Researcher: This site mixes greasy helical surfaces with charged side chains, so a binder has to cover the hydrocarbon without stranding a charge. The target is an ECF-subfamily RNA polymerase sigma-70 factor from Chitinophaga, possibly just one domain, and the binder is a nanobody.

Target: MRDENLSISELLVRTADGDETAFAQIHQHYWNEVYALALAFLKSPALAEDIIQEVFIKLWLKRTQLTEIQEFTPYLMVMVRNEIISHLRKAATRQKQLEQYSNGSLSLQELPAASITETTAVINSALASLPPKQQQIFAMSREQGLSHEAIAAQTGLSKKTVANTITIALNAIRTYLHRNGYLYWTGIPLLIKAFQNF

Starting nanobody, numbered sequentially along the chain: QVQLQESGGGLVQAGGSLRLSCAASGSISSTSLMGWYRQAPGKQRELVAVIFDVLINYADSVKGRFTISRDNAKNTVYLQMDSLRPEDTAVYYCNARDLSSSSESYWGQGTQVTVSS

This is the structural model for those sequences.
Amino acid sequence: MRDENLSISELLVRTADGDETAFAQIHQHYWNEVYALALAFLKSPALAEDIIQEVFIKLWLKRTQLTEIQEFTPYLMVMVRNEIISHLRKAATRQKQLEQYSNGSLSLQELPAASITETTAVINSALASLPPKQQQIFAMSREQGLSHEAIAAQTGLSKKTVANTITIALNAIRTYLHRNGYLYWTGIPLLIKAFQNF
Amino acid sequence: QVQLQESGGGLVQAGGSLRLSCAASGSISSTSLMGWYRQAPGKQRELVAVIFDVLINYADSVKGRFTISRDNAKNTVYLQMDSLRPEDTAVYYCNARDLSSSSESYWGQGTQVTVSS
Repeated sequence: MRDENLSISELLVRTADGDETAFAQIHQHYWNEVYALALAFLKSPALAEDIIQEVFIKLWLKRTQLTEIQEFTPYLMVMVRNEIISHLRKAATRQKQLEQYSNGSLSLQELPAASITETTAVINSALASLPPKQQQIFAMSREQGLSHEAIAAQTGLSKKTVANTITIALNAIRTYLHRNGYLYWTGIPLLIKAFQNF
Repeated sequence: QVQLQESGGGLVQAGGSLRLSCAASGSISSTSLMGWYRQAPGKQRELVAVIFDVLINYADSVKGRFTISRDNAKNTVYLQMDSLRPEDTAVYYCNARDLSSSSESYWGQGTQVTVSS
């Protein structure tokens, strides 16, 4: 019963041929680990989403070379680290600019507010079709950052049931996004933002 | 399988210092995400410090007082805690996340740190 769960190596081969669905599965497979790493150092869900988006865009652009990578997971984590370093440098520069700016008149703009609102509305629409318990378990995972073990302990469900419920929720959101033109990697950033801003 | 063992906790006067150690047994990558968390009674577990390769980050409440370091040869992560305050009293947990393995995170059993005023 696992013949439909392709290995990362198989997904990379299909991705190299331009299969966007295979690429989306690679993204889904690594999402939690990339997000956890980015959040640990950036402390900002919005910036962690930017890391995921930027890394996976770079992967897609070099997709024909992905099958040449001997160990994909370590390769991916080096890309993530480098993007984190890049964002930390940008954040330090912004702090120096804000400090220089606050010695005079200061006017700050919150860049992602309008984009977050549109993303939230789309994802709320996708989530509305889920049973309330599935929405709750999904929120525990994505808003509270709880592990599947912790969710299982709090809900009285098995770890496997929690994992399956999260998979069902993600697939439902993916299906909704696909029907509305957001299935492929261009829809992945909207999915990621919704997971954080609930 | 990876097992984490914390040591170095204890009772200390405010203003004092402690050094926590977390020894990892088994195969763990030198590029794994490792960190220290703490949980005071009646509070949620919170991040104290995290290290991944050259990246290090601290909770604001401990920045400048605590130092995380890693000895890859000994497979050990340290937390040097200086200028301790009563609010640092908690059970301190070591965490390791093997980024080559989806959703696997390893926790130690914890070590008690008590700072008396």

Modeller: Every structure here is computed, as is every verdict on whether an edit strengthens, weakens or preserves binding; none is measured. Initially, CDR2 lies across the target's Leu37, Ala40, Phe41, Arg81 and Ile84, while CDR3 reaches its Glu33 and Met77.

Researcher: What does Asp53Asn/Ser101Trp do?

Modeller: Predicted binding is weaker. In CDR2, Asp53 forms a salt bridge with target Arg81, which neutral asparagine cannot keep. In CDR3, Ser101 only grazes target Glu33, and tryptophan adds considerable bulk. The variant has no reliable pose, so either edit could be responsible.

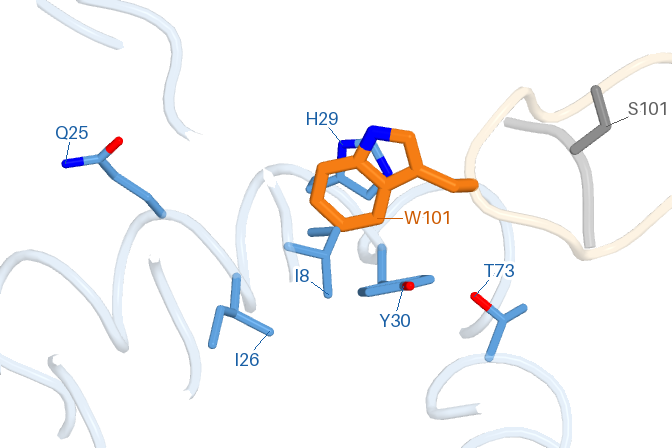
Ser101Trp laid onto the earlier pose near target His29, Tyr30 and Thr73, with the old side chain gray, the new one orange and target residues blue. Each close-up shows one of several predicted models, with close polar atoms joined by dashes; the text counts only contacts that most of the models share.

Researcher: And Asn57Met/Ala59Met/Arg97Tyr?

Modeller: This also weakens predicted binding. Asn57 in CDR2 hydrogen-bonds to the backbone of target Ala40, Ala59 brushes target Lys43, and Arg97 in CDR3 pairs with target Glu33. Methionine cannot donate that hydrogen bond and tyrosine lacks the charge, but without a trustworthy pose these remain possible explanations.

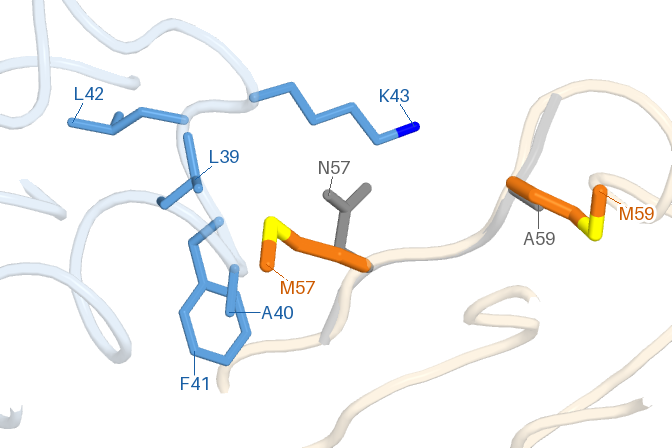
Asn57Met/Ala59Met laid onto the earlier pose beside target Ala40, Phe41 and Lys43.

Researcher: What about Ile51Leu in CDR2 with Ser102Gly in CDR3, written Ile51Leu/Ser102Gly?

Modeller: Predicted binding is stronger, and this variant becomes the baseline. Position 51 hardly touches target Phe41 before or after, and glycine gives up the serine's faint contact with target His29 and Glu33. The pose shifts, however: binder Thr31 now packs against target Thr73 and Met77, and binder Ser103 gains a hydrogen bond to Glu33. The benefit may therefore be indirect, perhaps through loop flexibility.

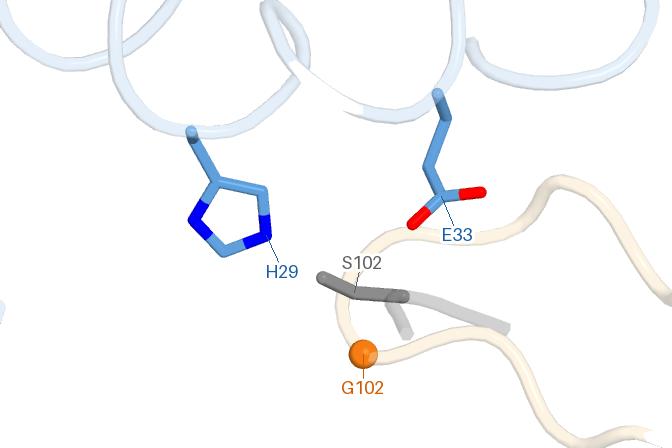
Ser102Gly beside target His29 and Glu33.

Researcher: How does Thr31Phe/Arg97Leu/Glu104Ser compare with that?

Modeller: It is predicted to bind more strongly, and all three edits carry forward. In CDR1, Thr31 lay against target Thr73, Pro74 and Met77; phenylalanine leaves Thr73 but also reaches Val78 and Arg142, a largely nonpolar surface suited to a ring. In CDR3, Arg97 by now only skimmed target Ala36, and neither Leu97 nor position 104 makes lasting contact.

The pose moves again. Binder Ser30 hydrogen-bonds to target Arg142, while binder Asp53 gains a salt bridge to it and a backbone hydrogen bond to target Arg174. The ring is a plausible contributor, though it is not isolated here.

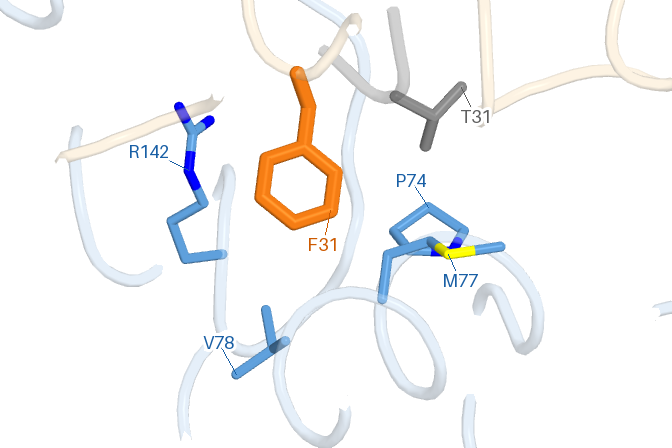
Thr31Phe, with the old binder laid onto the new pose, among target Pro74, Met77, Val78 and Arg142.

Researcher: What happens with Phe31Met/Ile56Trp?

Modeller: Predicted binding weakens. Methionine keeps the ring's partners. In CDR2, Ile56 packs against target Arg174 and Trp185, whereas tryptophan trades Trp185 for His178. As the binder shifts, its Trp107 meets target Phe198, but its Tyr58 loses a backbone hydrogen bond to target Lys43. The larger residue may be unseating CDR2.

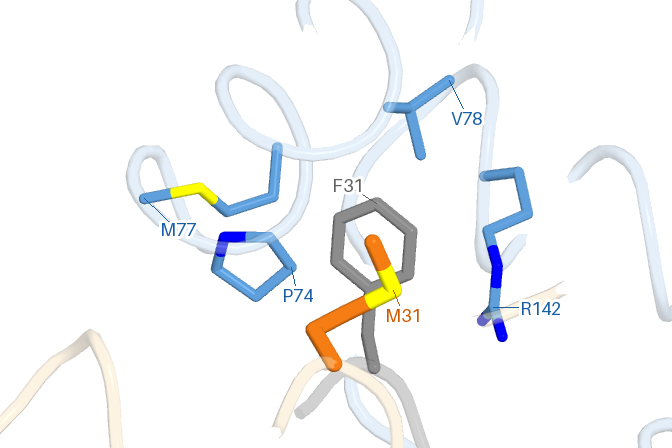
Phe31Met among target Pro74, Met77, Val78 and Arg142.

Researcher: And Ser30Gln/Phe52Ile/Leu55Trp?

Modeller: Predicted binding is much weaker, with no dependable pose. Ser30 hydrogen-bonds to target Arg142 and His148. In CDR2, Phe52 covers target Leu37, Phe41 and Arg81, and Leu55 fits against Phe41, Arg81 and Ile84. Lengthening the serine, removing the ring or enlarging the leucine could each spoil a close fit.

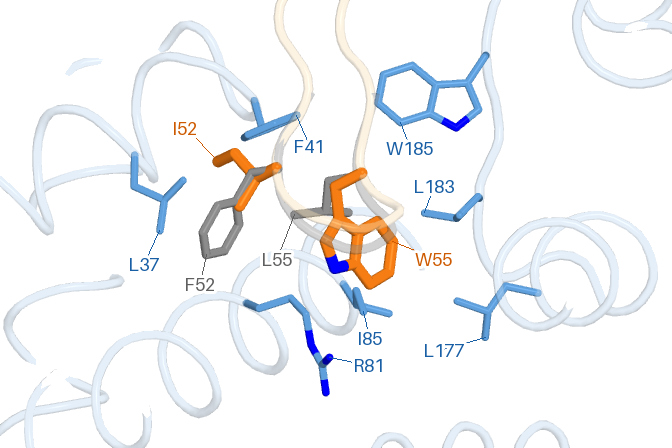
Leu55Trp/Phe52Ile laid onto the earlier pose near target Leu37, Phe41, Arg81 and Trp185.

Researcher: What comes of Ile56Leu/Ala59Pro?

Modeller: The prediction is weaker binding. Leu56 keeps target Arg174 but loses Trp185, and proline drops the alanine's light touch on target Lys43. In the shifted pose, binder Leu33 and Tyr37 reach target Phe195 and binder Leu51 meets Arg174, but the hydrogen bonds from binder Ser30 to Arg142 and Tyr58 to Lys43 disappear. Both replacements of Ile56 lose Trp185, suggesting that its branched shape matters, although proline could also distort the backbone.

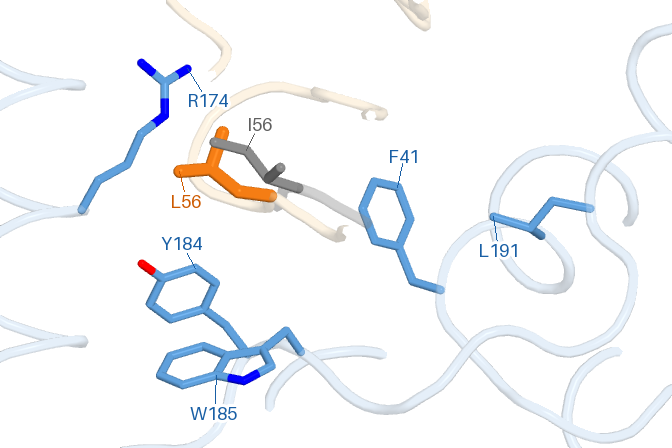
Ile56Leu near target Arg174 and Trp185.

Researcher: How does Val54Thr/Tyr58Asp fare, with both edits in CDR2?

Modeller: It is predicted to bind far more weakly. Val54 nestles against target Ile173, Arg174 and Leu177, where threonine would put a hydroxyl among mostly nonpolar atoms. Tyr58 bonds to target Lys43 through its backbone, which aspartate could in principle retain. No convincing pose emerges to separate the effects.

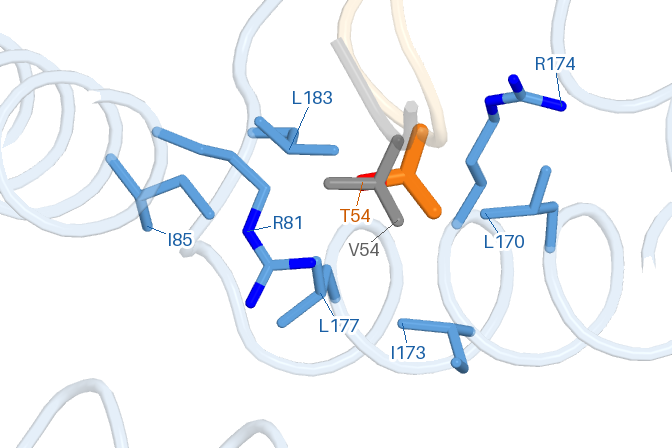
Val54Thr laid onto the earlier pose near target Ile173, Arg174 and Leu177.

Researcher: What about Ser30Thr/Phe31Tyr/Asp53Glu?

Modeller: Binding is weaker in the prediction. Thr30 loses the serine's hydrogen bonds to target Arg142 and His148. Tyr31 gains one to Arg142 but leaves target Met77 and Val78. Glu53 keeps both salt bridges and, like binder Val54, now touches target Leu170. The pose shifts, and binder Tyr58 loses its bond to target Lys43. Preserving the charge is evidently not enough when the surrounding fit changes.

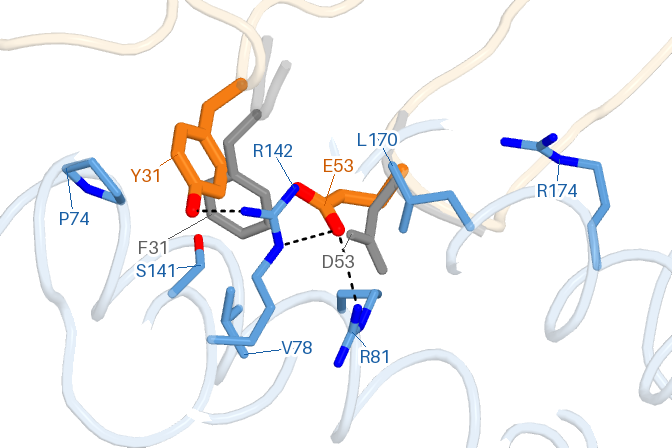
Asp53Glu/Phe31Tyr near target Pro74, Val78, Arg81, Arg142 and Leu170.

Researcher: And Ser27Gly/Leu33Ser in CDR1?

Modeller: Predicted binding is much stronger, making this the baseline. Ser27 only brushed target Glu149, and glycine makes no lasting contact. Leu33 packed against target Leu37 and Phe41, while serine just grazes Leu37.

Elsewhere, binder Leu47 gains target Ala40, binder Leu51 gains target Arg174, and binder Phe52 gains target Met77. CDR3 loosens, its Leu99 leaving target Leu37 and its Ser103 leaving Glu33. Removing bulk may let CDR2 settle better, though the glycine could contribute too.

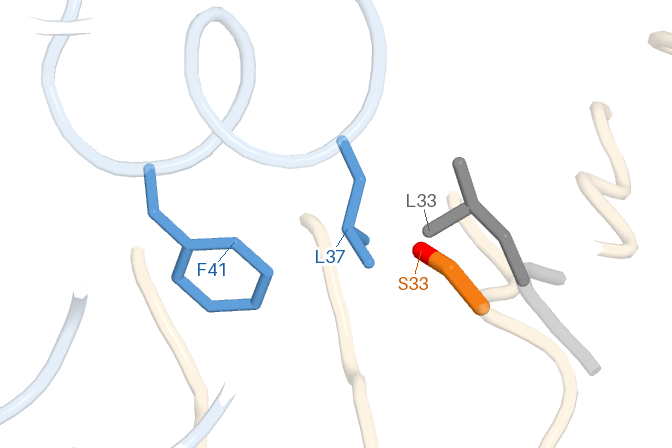
Leu33Ser beside target Leu37 and Phe41.

Researcher: From there, what does Leu51Thr/Asp53Ser do?

Modeller: It sharply weakens predicted binding and leaves the pose uncertain. Leu51 rests against target Arg174, and threonine offers less hydrocarbon. Serine removes the charge with which Asp53 bridges target Arg81 and Arg142, a likely cost between two positive side chains.

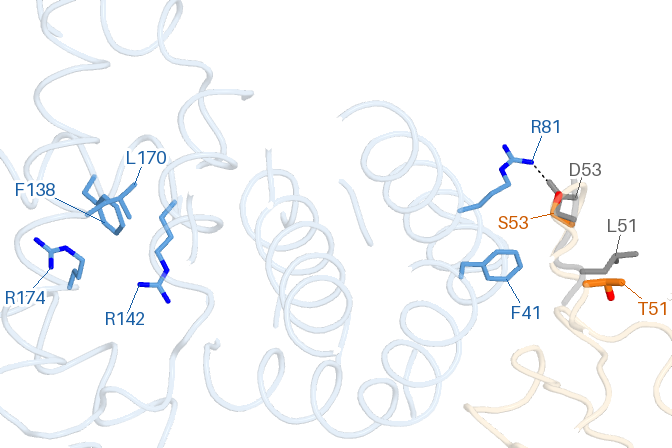
Asp53Ser/Leu51Thr near target Arg81, Arg142 and Arg174.

Researcher: What about Phe52Trp/Leu99Ile?

Modeller: Much weaker binding is predicted. Tryptophan keeps target Leu37, Phe41, Met77 and Arg81, and adds Val80 and Ile84. In CDR3, position 99 keeps Met77 but trades target Glu33 for Thr73. Meanwhile binder Ser30 loses its hydrogen bonds to target Arg142, and binder Phe31 leaves target Pro74. Wider contact in one place may come at the expense of CDR1's fit.

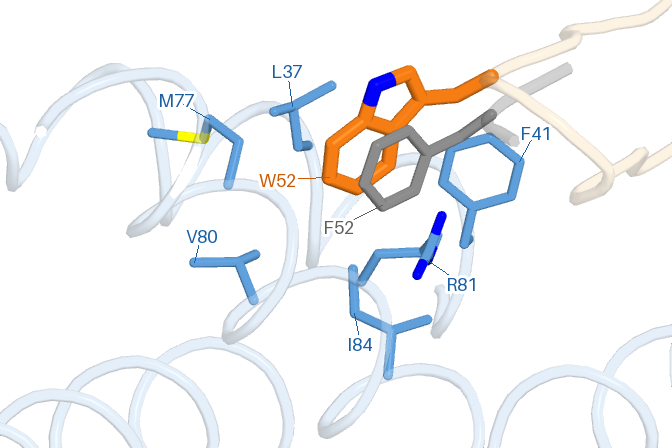
Phe52Trp among target Leu37, Phe41, Met77, Val80, Arg81 and Ile84.

Researcher: And Leu51Arg/Leu55Met/Ser101Ile?

Modeller: Predicted binding falls steeply, and the variant cannot be placed with confidence. Arg51 would bring positive charge toward target Arg174, where leucine now packs. Methionine is more flexible than Leu55 and may fit less snugly against target Phe41, Ile84, Ile85 and Trp185. Ser101 has no regular partner to lose.

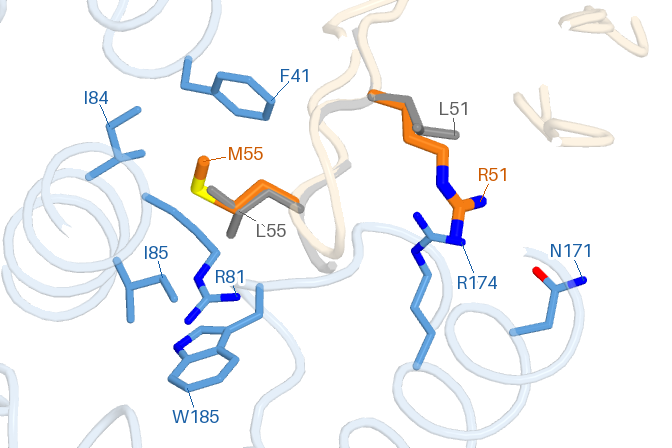
Leu55Met/Leu51Arg laid onto the earlier pose near target Phe41, Ile84, Arg174 and Trp185.

Researcher: How does Phe52Tyr/Ser100Lys/Ser104Tyr do?

Modeller: Its predicted binding is far weaker. Tyrosine adds a hydroxyl to the ring lying against target Leu37, Phe41 and Met77, where it may lack a partner. The two CDR3 serines only skim target Thr73 and Glu33, and larger residues might crowd that edge. With no credible pose, the cause stays open.

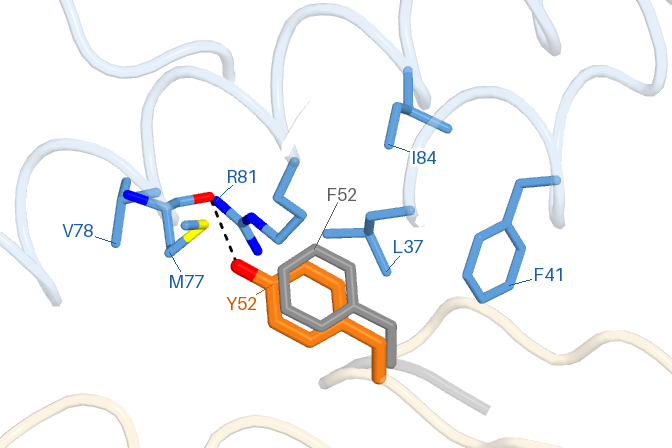
Phe52Tyr near target Leu37, Phe41, Met77 and Arg81.

Researcher: What happens with Leu55Val/Ala59Trp/Ser101Asn?

Modeller: Predicted binding becomes much weaker. Valine keeps target Phe41 but loses Ile84, Ile85 and Trp185, and binder Leu51 comes away from target Arg174. Trp59 packs against target Lys43, which alanine only brushed, while position 101 still has no steady partner. Valine seems too short to fill the leucine's space.

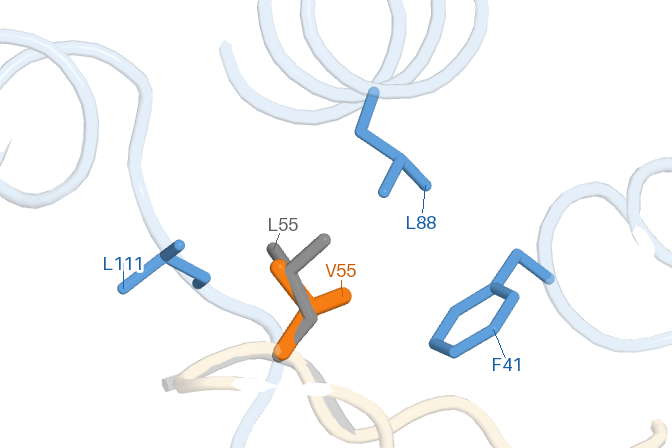
Leu55Val, with the old binder laid onto the new pose, near target Phe41, Leu88 and Leu111.

Researcher: And Asp53Tyr/Ala59Trp?

Modeller: Again, binding is predicted to be far weaker, this time without a reliable pose. Tyrosine cannot replace the salt bridges to target Arg81 and Arg142. But Ala59Trp, beside target Lys43, appears in the previous variant too and may contribute to both losses.

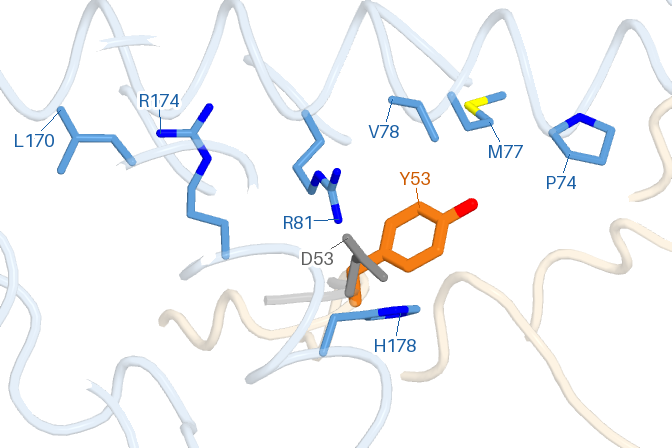
Asp53Tyr near target Arg81, Leu170 and Arg174.

Researcher: What about Val50Gly/Leu55Met/Leu99Tyr?

Modeller: Predicted binding is greatly weakened, and the pose is unresolved. Glycine removes the CDR2 side chain covering target Ala40 and Phe41. Methionine again alters the fit at position 55, and tyrosine enlarges the residue against target Glu33 and Met77. Any of these could matter.

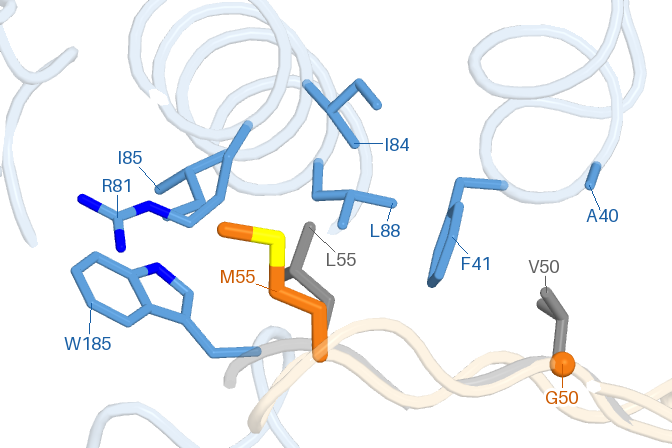
Leu55Met/Val50Gly laid onto the earlier pose near target Ala40, Phe41, Ile84 and Trp185.

Researcher: Which design is best overall?

Modeller: The baseline carrying Ser27Gly/Thr31Phe/Leu33Ser/Ile51Leu/Arg97Leu/Ser102Gly/Glu104Ser. Its predicted binding is much stronger than the starting nanobody's, and its interface is modelled with confidence.

Its sequence: QVQLQESGGGLVQAGGSLRLSCAASGGISSFSSMGWYRQAPGKQRELVAVLFDVLINYADSVKGRFTISRDNAKNTVYLQMDSLRPEDTAVYYCNALDLSSGSSSYWGQGTQVTVSS

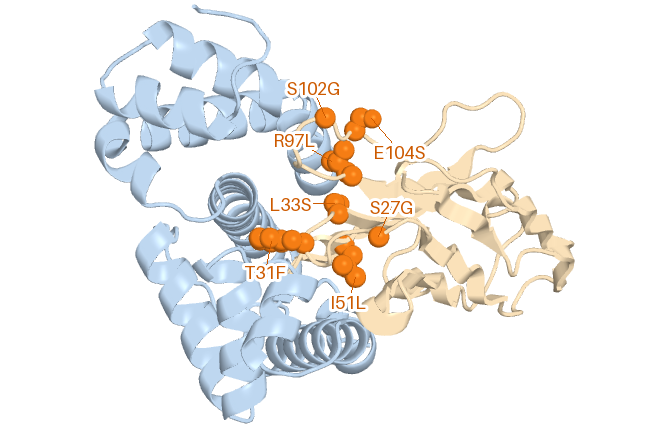
The final complex, with the target pale blue, the binder pale orange and side chains that differ from the start as orange spheres.

Researcher: So what does this target want from a binder?

Modeller: The predictions favor a closely fitted, mostly hydrophobic CDR2. The binder's Val50, Phe52 and Leu55 gather around target Phe41, its Val54 meets target Ile173 and Leu177, and its Leu51 and Ile56 lie against target Arg174. Within that stretch, they favor a short acidic residue at 53, between target Arg81 and Arg142. Binder Asn57 and Tyr58 add hydrogen bonds at target Phe41 and Lys43.

In CDR1, they favor serine at 30 for target Arg142 and His148, phenylalanine at 31 over target Pro74, Met77 and Val78, and a small residue at 33 alongside glycine at 27. CDR3 contributes leucines at 97 and 99 against target Leu37 and Met77, while framework Leu47, Asn72 and Ala73 complete the rim.

The predictions argue against neutralizing position 53, resizing 52, 55 or 56, or adding polarity to the hydrophobic patch. Because every variant combines edits, these preferences are inferences, and extra local contact appears a poor trade whenever it disturbs the rest of the interface.